Mutating a minibinder against a tripartite tricarboxylate transporter substrate binding protein

The target is a tripartite tricarboxylate transporter substrate binding protein from Actinomycetes.

Target sequence: MNGDGVPNSTQVVVHTGPGGGSDVFARQVTKLMQTDGVISDAWPVRNQTEGSSIGAMSYLKSRKGKVDTIAAVTPTWLVTPLTLQGSAVSITDLQPIAALLVEPEVIAVRADSGYNTIKDFIADAKSKPDQLVQVGGSITATDSLTGKALQAKTGAQWKYLSFSDSAQRIGALLRNDAQMMIGASTDFVDQVKLGAIKVLATVDDRPVATFPKLTSMKAQGLDVGPLPEEFRGFVGPPDMPKEAVDYYQGVFEKLVHAPGWDDFVDENGSVTNFLGPDEFGPFLEKQNESLKVLVDSIGLGQE

Starting minibinder: MKYESGKTISKRELRQAVKDIAADYGVPAVAADIFKDDDGRPYAVVYEDNTKSDDAMVFVIYYLSDEE

Structure prediction before any mutation:
């Protein structure tokens, strides 16, 4: 095993601490691979939290040429360096291994808002510049960037309210401290069932199992072009040997065809989007270019 | 932006920036960790110290001078 470039062991780097999204994802994926016999033992997860995504990228870069280290990657690994003029790390320094899934986002409002389509919200926002409020994650998160793209494409202007967890964001929407929220479909299930929140559209054209009749913004006549995708996948250090990359590609390809995979994806409100390294590399480059344009357009800040 | 990345500041200024950012954003915890770029230059990453968030914000990167 050591002599043929195939790893004897694997550690999975995540930029979150225990219980964070990447930590949970990495542990669930390695557990599923073990349960389905894709790997013999679950891979240990290394929480590299210093500097957020920047520190995890720096650590992974320090593992240049190693075969035993991979990292769970999210859009934050692309966006954060782009917002930081002169960043010493970039996603282009790292070895693409595989994308596994995307987590499609939906647009939600209060059920009593009077909005029935995303265009209703946009029209109201245009009539009331800088008065309506979108609530979401960090200013650099995909939901915030999608909102900025919508404002740029439509000429609408609204404010942004940031909370670190989805329960606080849902609370803000319910209190009408915000009028719109973009987020994972699973964040809204309970409140939609209670009739307090309604979903207006999916952000991209992918169907959302949680809301199977929901149509996209594009299908509703609002085509804003390429938007950030909420993907999850894996990257390796610079100069990872080809045989090791091929090994990991094979492991992840087996995973997405394993018996438990579809249930896992459906329970998490995700959609399978497997890309091996030859496809994931160009995908990351395209995402990075699109995000750079978007970040530059909003790089003058929220003020 | 109020906090512009790429500037060189002292360690004293970094400690003040951490406090100012925490107050301005109303977050309970802001951390700063020091890394080196490819040329060996030290830089600080100032970020939201929320280890459970995938998108914990990085507010700014500052290069560090040798001064206190």
């Amino acid at each position: 095993m050591n002599g043929d470039g195939v790893p004897n062991s694997t550690q999975v780097v995540v930029h979150t601490g225990p219980g964070g999204g990447s930590d949970v994802f990495a542990r669930q994926v390695t557990k599923l691979m073990q349960t389905d016999g894709v790997i013999s033992d679950a891979w240990p997860v290394r929480n590299q939290t210093e500097g957020s995504s920047i520190g995890a990228m720096s650590y992974l870069k320090s593992r240049k040429g190693k075969v035993d280290t991979i990292a769970a990657v999210t859009p934050t690994w692309l966006v954060t360096p782009l917002t930081l003029q002169g960043s010493a790390v970039s996603i282009t320094d790292l070895q693409p291994i595989a994308a596994l899934l995307v987590e499609p986002e939906v647009i939600a409002v209060r059920a009593d808002s009077g909005y029935n389509t995303i265009k209703d919200f946009i029209a109201d926002a245009k009539s009331k510049p800088d008065q309506l409020v979108q609530v979401g994650g960090s200013i650099t998160a995909t939901d915030s960037l999608t909102g900025k793209a919508l404002q740029a494409k439509t000429g609408a202007q609204w404010k942004y309210l940031s909370f670190s967890d989805s329960a606080q964001r849902i609370g803000a929407l319910l209190r009408n401290d915000a009028q719109m929220m973009i987020g994972a479909s699973t964040d809204f299930v309970d409140q939609v069932k209670l009739g307090a929140i309604k979903v207006l559209a999916t952000v991209d054209d992918r169907p959302v199992a949680t809301f199977p009749k929901l149509t996209s913004m594009k299908a509703q006549g609002l085509d804003v072009g390429p938007l950030p995708e909420e993907f999850r996948g894996f990257v390796g250090p610079p100069d990872m040997p080809k045989e090791a990359v091929d090994y990991y590609q094979g492991v992840f390809e087996k995973l997405v065809h394993a018996p438990g995979w579809d249930d896992f994806v459906d329970e998490n409100g995700s959609v399978t989007n497997f890309l091996g390294p030859d496809e994931f590399g160009p995908f990351l480059e395209k995402q990075n270019e699109s995000l750079k344009v978007l970040v530059d357009s909003i790089g003058l800040g929220q003020e | 932006m109020k906090y512009e990345s790429g500037k060189t500041i002292s360690k004293r200024e970094l400690r003040q920036a951490v406090k100012d950012i925490a107050a301005d954003y109303g977050v309970p915890a802001v951390a700063a960790d020091i890394f080196k770029d490819d040329d060996g230059r030290p830089y600080a990453v100032v970020y939201e110290d929320n280890t459970k968030s995938d998108d914990a914000m990085v507010f700014v990167i500052y290069y560090l001078s040798d001064e206190e």

All structures and all changes in binding described here are computed predictions, and none has been checked by experiment.

What do the binder mutations V45R and S53V do? Predicted affinity falls sharply against the parent, the best design so far, and the starting design is kept. Val45 rests on the target's Gly51 and Ile54, while the binder's Ser53 only grazes the target. The variant cannot be placed reliably; a long, charged arginine may fit poorly in the valine's small nonpolar site.

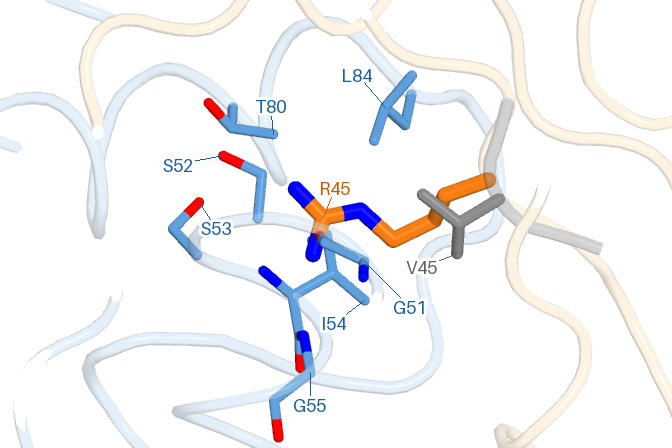
V45R is overlaid on the parent's pose, with the old side chain gray, the new one orange and target residues, including Gly51, Ile54 and Leu84, blue. Here and below, any dashes link polar atoms that lie close in one sampled model; the text follows the consensus of the predictions, so the two can differ.

How does the binder fare with D38W and S53T? The modelled interface deteriorates badly. Asp38 forms a salt bridge with the target's Lys61, whereas Trp38 lies against that lysine and hydrogen bonds to the target's Ala88 backbone. Thr53 is as peripheral as the serine was. Losing the charge pair may be costly, and the binder's Ser5 and Val58 also leave target Leu84.

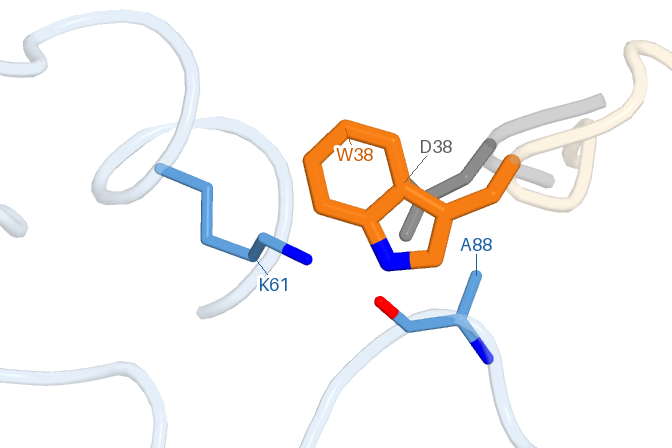
D38W is shown with target residues Lys61 and Ala88.

What follows from V58L and I61A? Predicted affinity falls. Leu58 keeps the valine's contact with target Thr80 but exchanges Leu84 for Thr83, while Ala61 still reaches Leu84. New contacts form elsewhere, but they apparently do not offset the loss of packing by the binder's Ser5 and Tyr43.

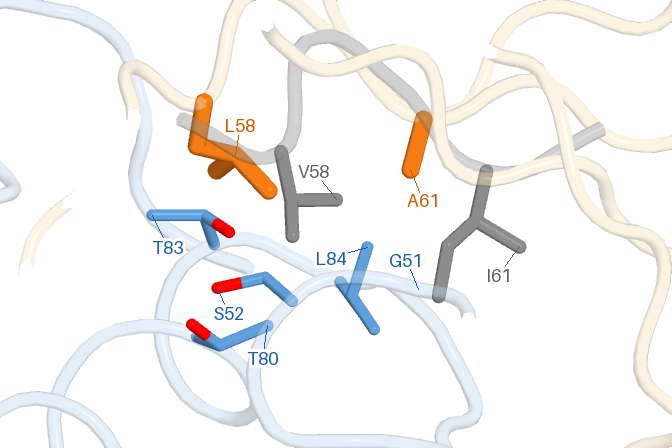
V58L and I61A appear beside the target's Thr80, Thr83 and Leu84.

What about Y43Q with E48G? This variant brings a large drop in predicted affinity. Tyr43 leans on target Ala88 and Glu48 brushes target Ser164, but neither replacement holds a lasting contact. The binder's Asp33 also lets go of target Glu50 and Gly51. Both mutations lie in the second strand, which a flexible glycine could loosen.

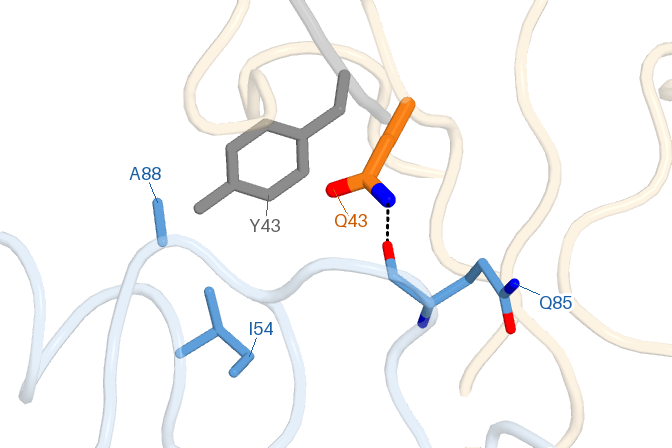
Y43Q is drawn with the target's Ile54, Gln85 and Ala88.

How do Y47R and N50D affect the complex? Its modelled interface deteriorates markedly. Arg47 stays against target Gly51 and Ser52 but lacks the tyrosine's packing on Glu50 and its hydrogen bond to the Gly51 backbone. Asp50 gains a hydrogen bond to target Ser164, which Asn50 only skims. The flat ring may suit this stretch better than a flexible cation.

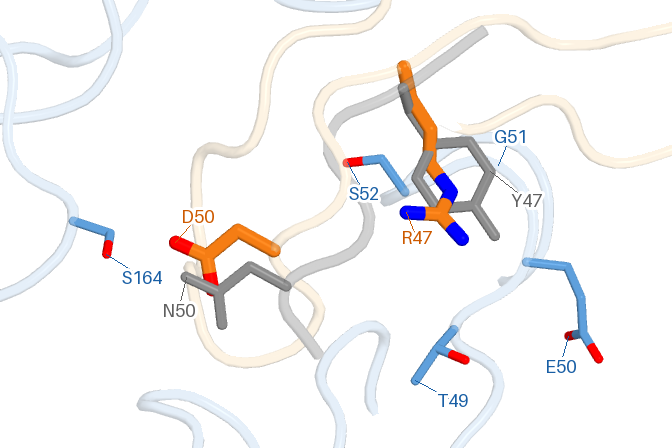
Y47R and N50D are shown with target Glu50, Gly51, Ser52 and Ser164.

What happens with N50E and D54R? Predicted affinity falls steeply. The binder's loop residue Asp54 makes a salt bridge with target Arg232 and hydrogen bonds to target Ser22, His15 and Thr76. Arg54 keeps only a faint touch on His15, Glu50 of the binder finds no stable partner, and the binder shifts position. Repulsion between the two arginines is a likely contributor.

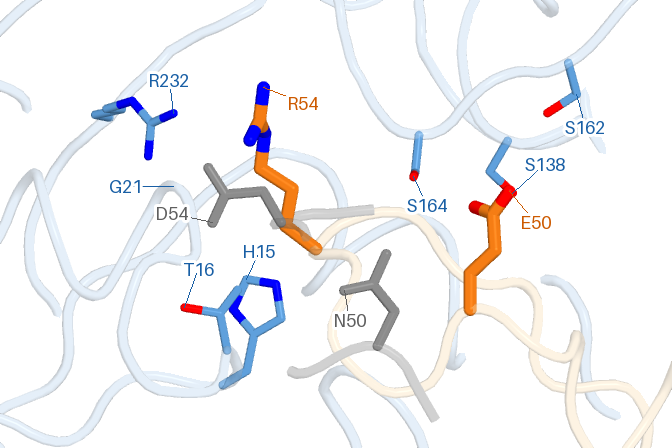
D54R and N50E appear with the target's His15, Gly21, Ser164 and Arg232.

Where do K52G and M57P lead? They lead to a much poorer modelled interface. Met57 lies against target Ile139, whereas Pro57 meets Ser138 instead, and binder position 52 stays in marginal contact. The binder's Ser5 loses target Leu84 and Gln85. Glycine frees a backbone and proline restricts it, so either could disturb the loop that carries Asp54.

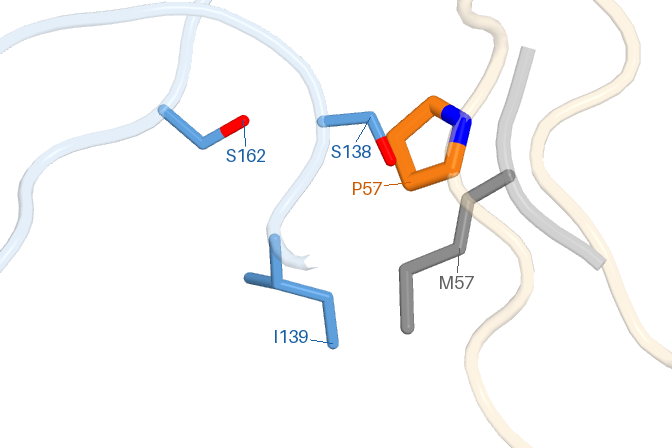
M57P is pictured beside target Ser138, Ile139 and Ser162.

What is the effect of M1V and F35L? Predicted affinity rises, and this variant becomes the parent. In the first strand, Phe35 covers target Glu50, Gly51 and Gly55, while Leu35 settles on Ile54. That aliphatic pairing may be the better match, even though the binder's Tyr47 loses its Glu50 contact and its hydrogen bond to Gly51. Met1 hardly meets the target and Val1 has no consistent contact here, but the two mutations' effects cannot be separated.

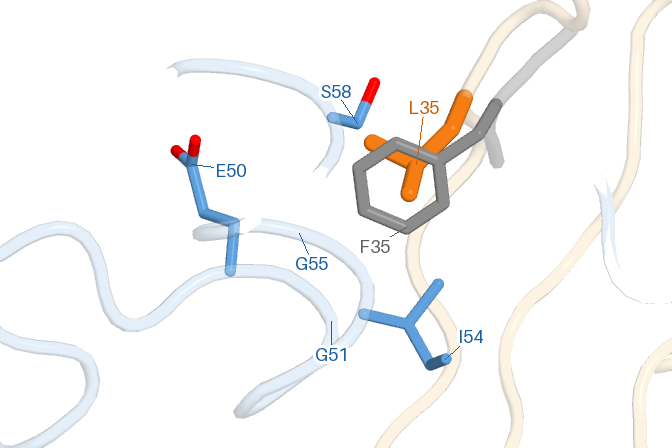
F35L is shown among the target's Glu50, Gly51, Ile54, Gly55 and Ser58.

How does this parent respond to T51P and M57L? Predicted affinity is essentially unchanged, so the parent stays. Pro51 preserves the threonine's backbone hydrogen bond with target Gly17 but gives up packing on Thr49. Leu57 keeps target Ile139 and adds Thr140, while the binder's Asp55 loses a hydrogen bond to target Ser138. Gains and losses may cancel.

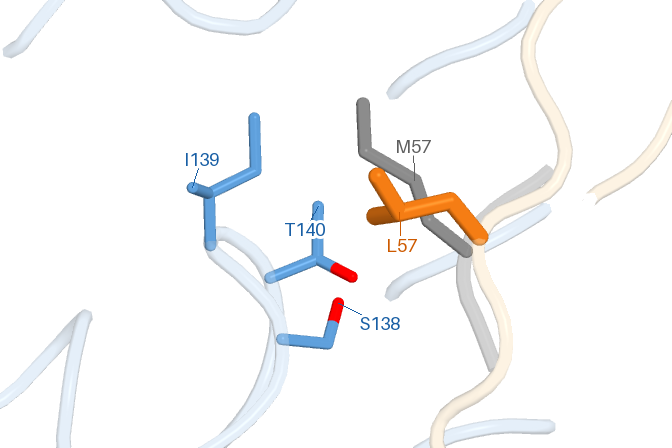
M57L is drawn with target Ser138, Ile139 and Thr140.

What comes of K2R and D33Y? The modelled interface improves, and both mutations are carried into the new parent. Tyr33 trades the aspartate's hydrogen bond to target Gly51 for packing on that residue, and stays against Glu50. The binder's Leu35 now reaches target Ser58, and Tyr47 regains Glu50. Removing a negative charge beside a glutamate plausibly helps. Position 2 has no regular target contact in either form, though an indirect effect is possible.

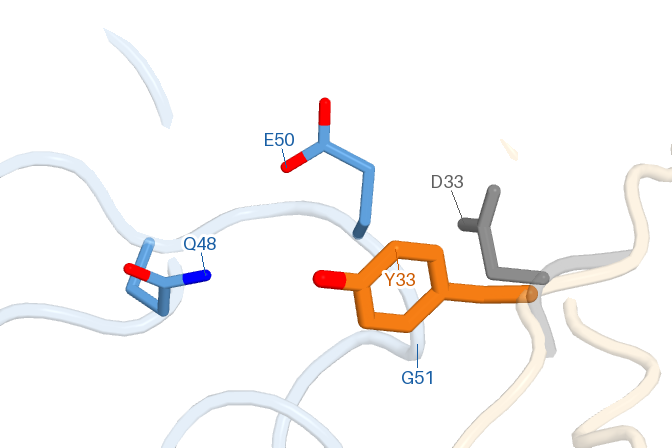
D33Y appears next to the target's Gln48, Glu50 and Gly51.

What do V45I and T51A change? Predicted affinity falls a long way. Ile45 adds target Leu84 to the valine's contacts, but Ala51 loses both the backbone hydrogen bond with target Gly17 and the packing on Thr49. The binder moves, and its Leu35 leaves target Ser58. Extra bulk in the strand or a loosened loop could underlie the shift.

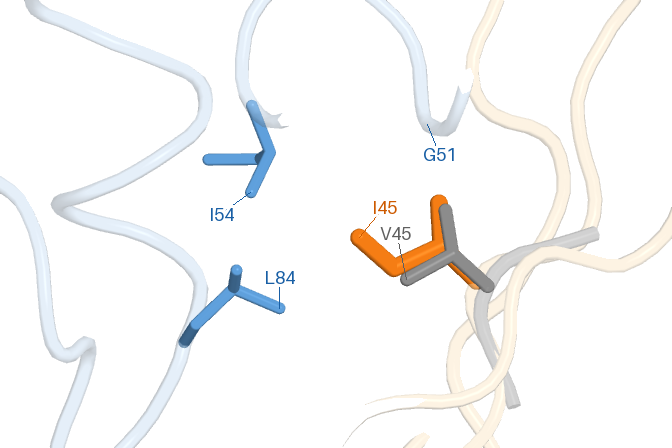
V45I is shown with target Gly51, Ile54 and Leu84, with the parent overlaid on the variant's pose.

How do D37W and V60F turn out? The modelled interface deteriorates severely. Asp37 scarcely reaches target Ala88, whereas Trp37 spreads over Gly86, Ser87 and Ala88. Phe60, like the valine, only grazes target Leu84. The binder's Tyr43, Leu35 and Ser5 lose Ala88, Ile54 and Leu84 respectively, which suggests that added bulk displaces existing packing.

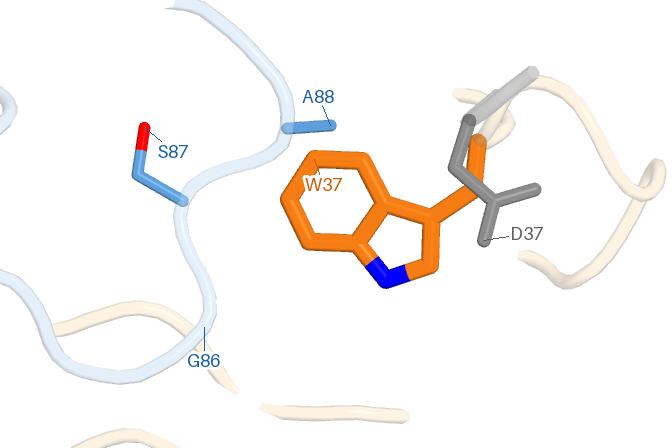
D37W is pictured with target Gly86, Ser87 and Ala88.

What if the mutations are D37Y and V58H? Predicted affinity drops heavily, and no dependable binding arrangement emerges. In the parent, Asp37 is at the fringe of the interface, while Val58 nestles among target Ile54, Thr80 and Leu84. A larger, polar histidine may be unsuited to that mostly nonpolar site, and a ring at position 37 could also interfere.

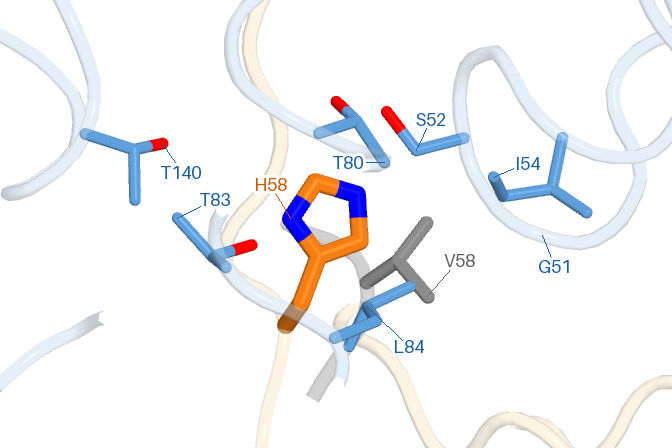
V58H is drawn amid the target's Ile54, Thr80, Thr83 and Leu84.

How do V1L and Y47F compare with the parent? Predicted affinity is far lower. Val1 touches target Leu300 in this parent, and Tyr47 lies along target Glu50, Gly51 and Ser52. The variant has no trustworthy placement, so contacts do not explain why such conservative changes cost so much. The tyrosine's hydroxyl may matter, but it is not tested alone.

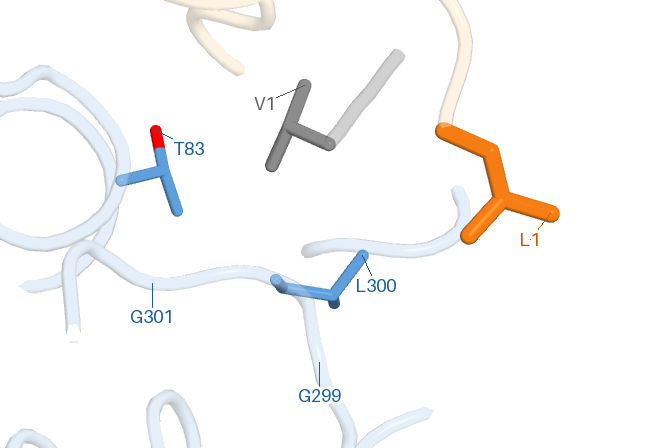
V1L is overlaid on the parent's pose near target Thr83, Gly299, Leu300 and Gly301.

What results from Y33D and K52D? The modelled interface deteriorates greatly. Asp33 recovers its hydrogen bond to target Gly51 in place of the ring's packing, and the binder's Leu35 loses target Ser58. Lys52 rests on target Gly19 in this parent, whereas Asp52 only skirts that loop. The result fits a preference for tyrosine at position 33, though K52D may share the cost.

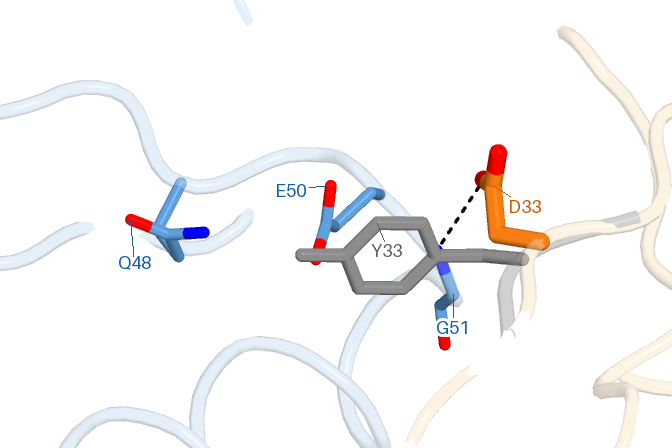
Y33D is shown beside target Gln48, Glu50 and Gly51.

What happens with D38E and D54L? Predicted affinity falls sharply, and the variant's position on the target is uncertain. Glutamate retains the charge that Asp38 pairs with target Lys61, although its reach is longer. Leucine cannot reproduce Asp54's salt bridge to target Arg232 or its side-chain hydrogen bonds to Ser22, making D54L the likelier cause.

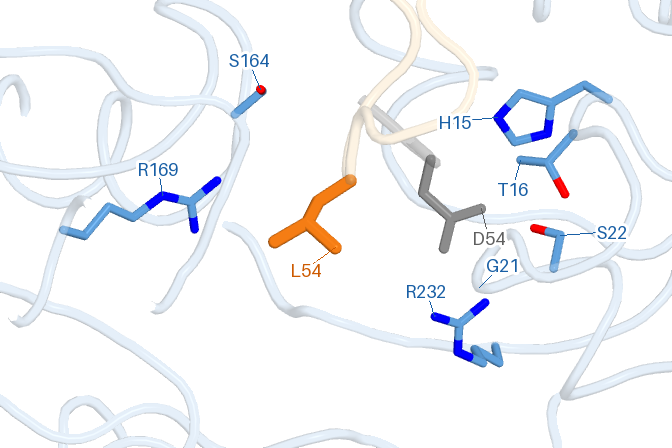
D54L is overlaid on the parent's pose with target His15, Gly21, Ser22 and Arg232.

The best design overall carries M1V, K2R, D33Y and F35L. Its interface is modelled with confidence, and its predicted affinity is far above that of the start.

Final sequence: VRYESGKTISKRELRQAVKDIAADYGVPAVAAYILKDDDGRPYAVVYEDNTKSDDAMVFVIYYLSDEE

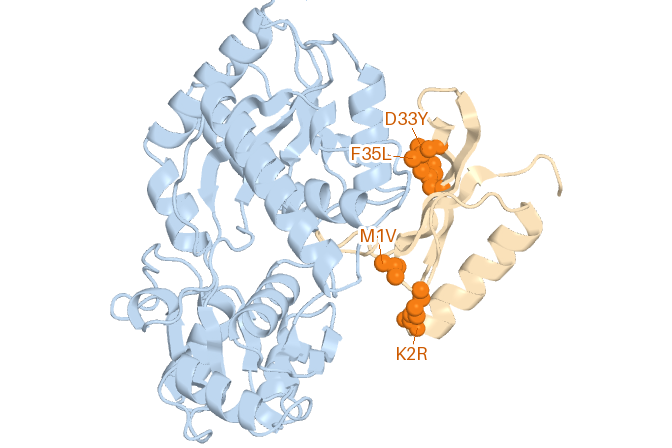
The whole final complex shows the target in pale blue, the binder in pale orange and the side chains that differ from the start as orange spheres.

What does this target want from a binder? Since the mutations come in pairs, preferences at single positions are inferences. The predictions favor aspartate at binder position 54, facing target Arg232 and Ser22, and at 38, facing target Lys61. In the loop around Asp54, they favor a residue at 51 that keeps the backbone hydrogen bond to target Gly17, and a nonpolar side chain at 57 against target Ile139. Threonine with methionine and proline with leucine serve about equally.

Along the target's stretch from Glu50 to Ser58, the predictions favor tyrosines at binder positions 33 and 47, leucine at 35 and a compact valine at 45. Nearby, they favor keeping the binder's Val58 on target Thr80 and Leu84, Tyr43 on Ala88, and Ser5 on Leu84 and Gln85. They argue against removing either salt bridge, enlarging the valines at 45 and 58, placing a bulky ring at 37, or adding new contacts at the expense of established ones.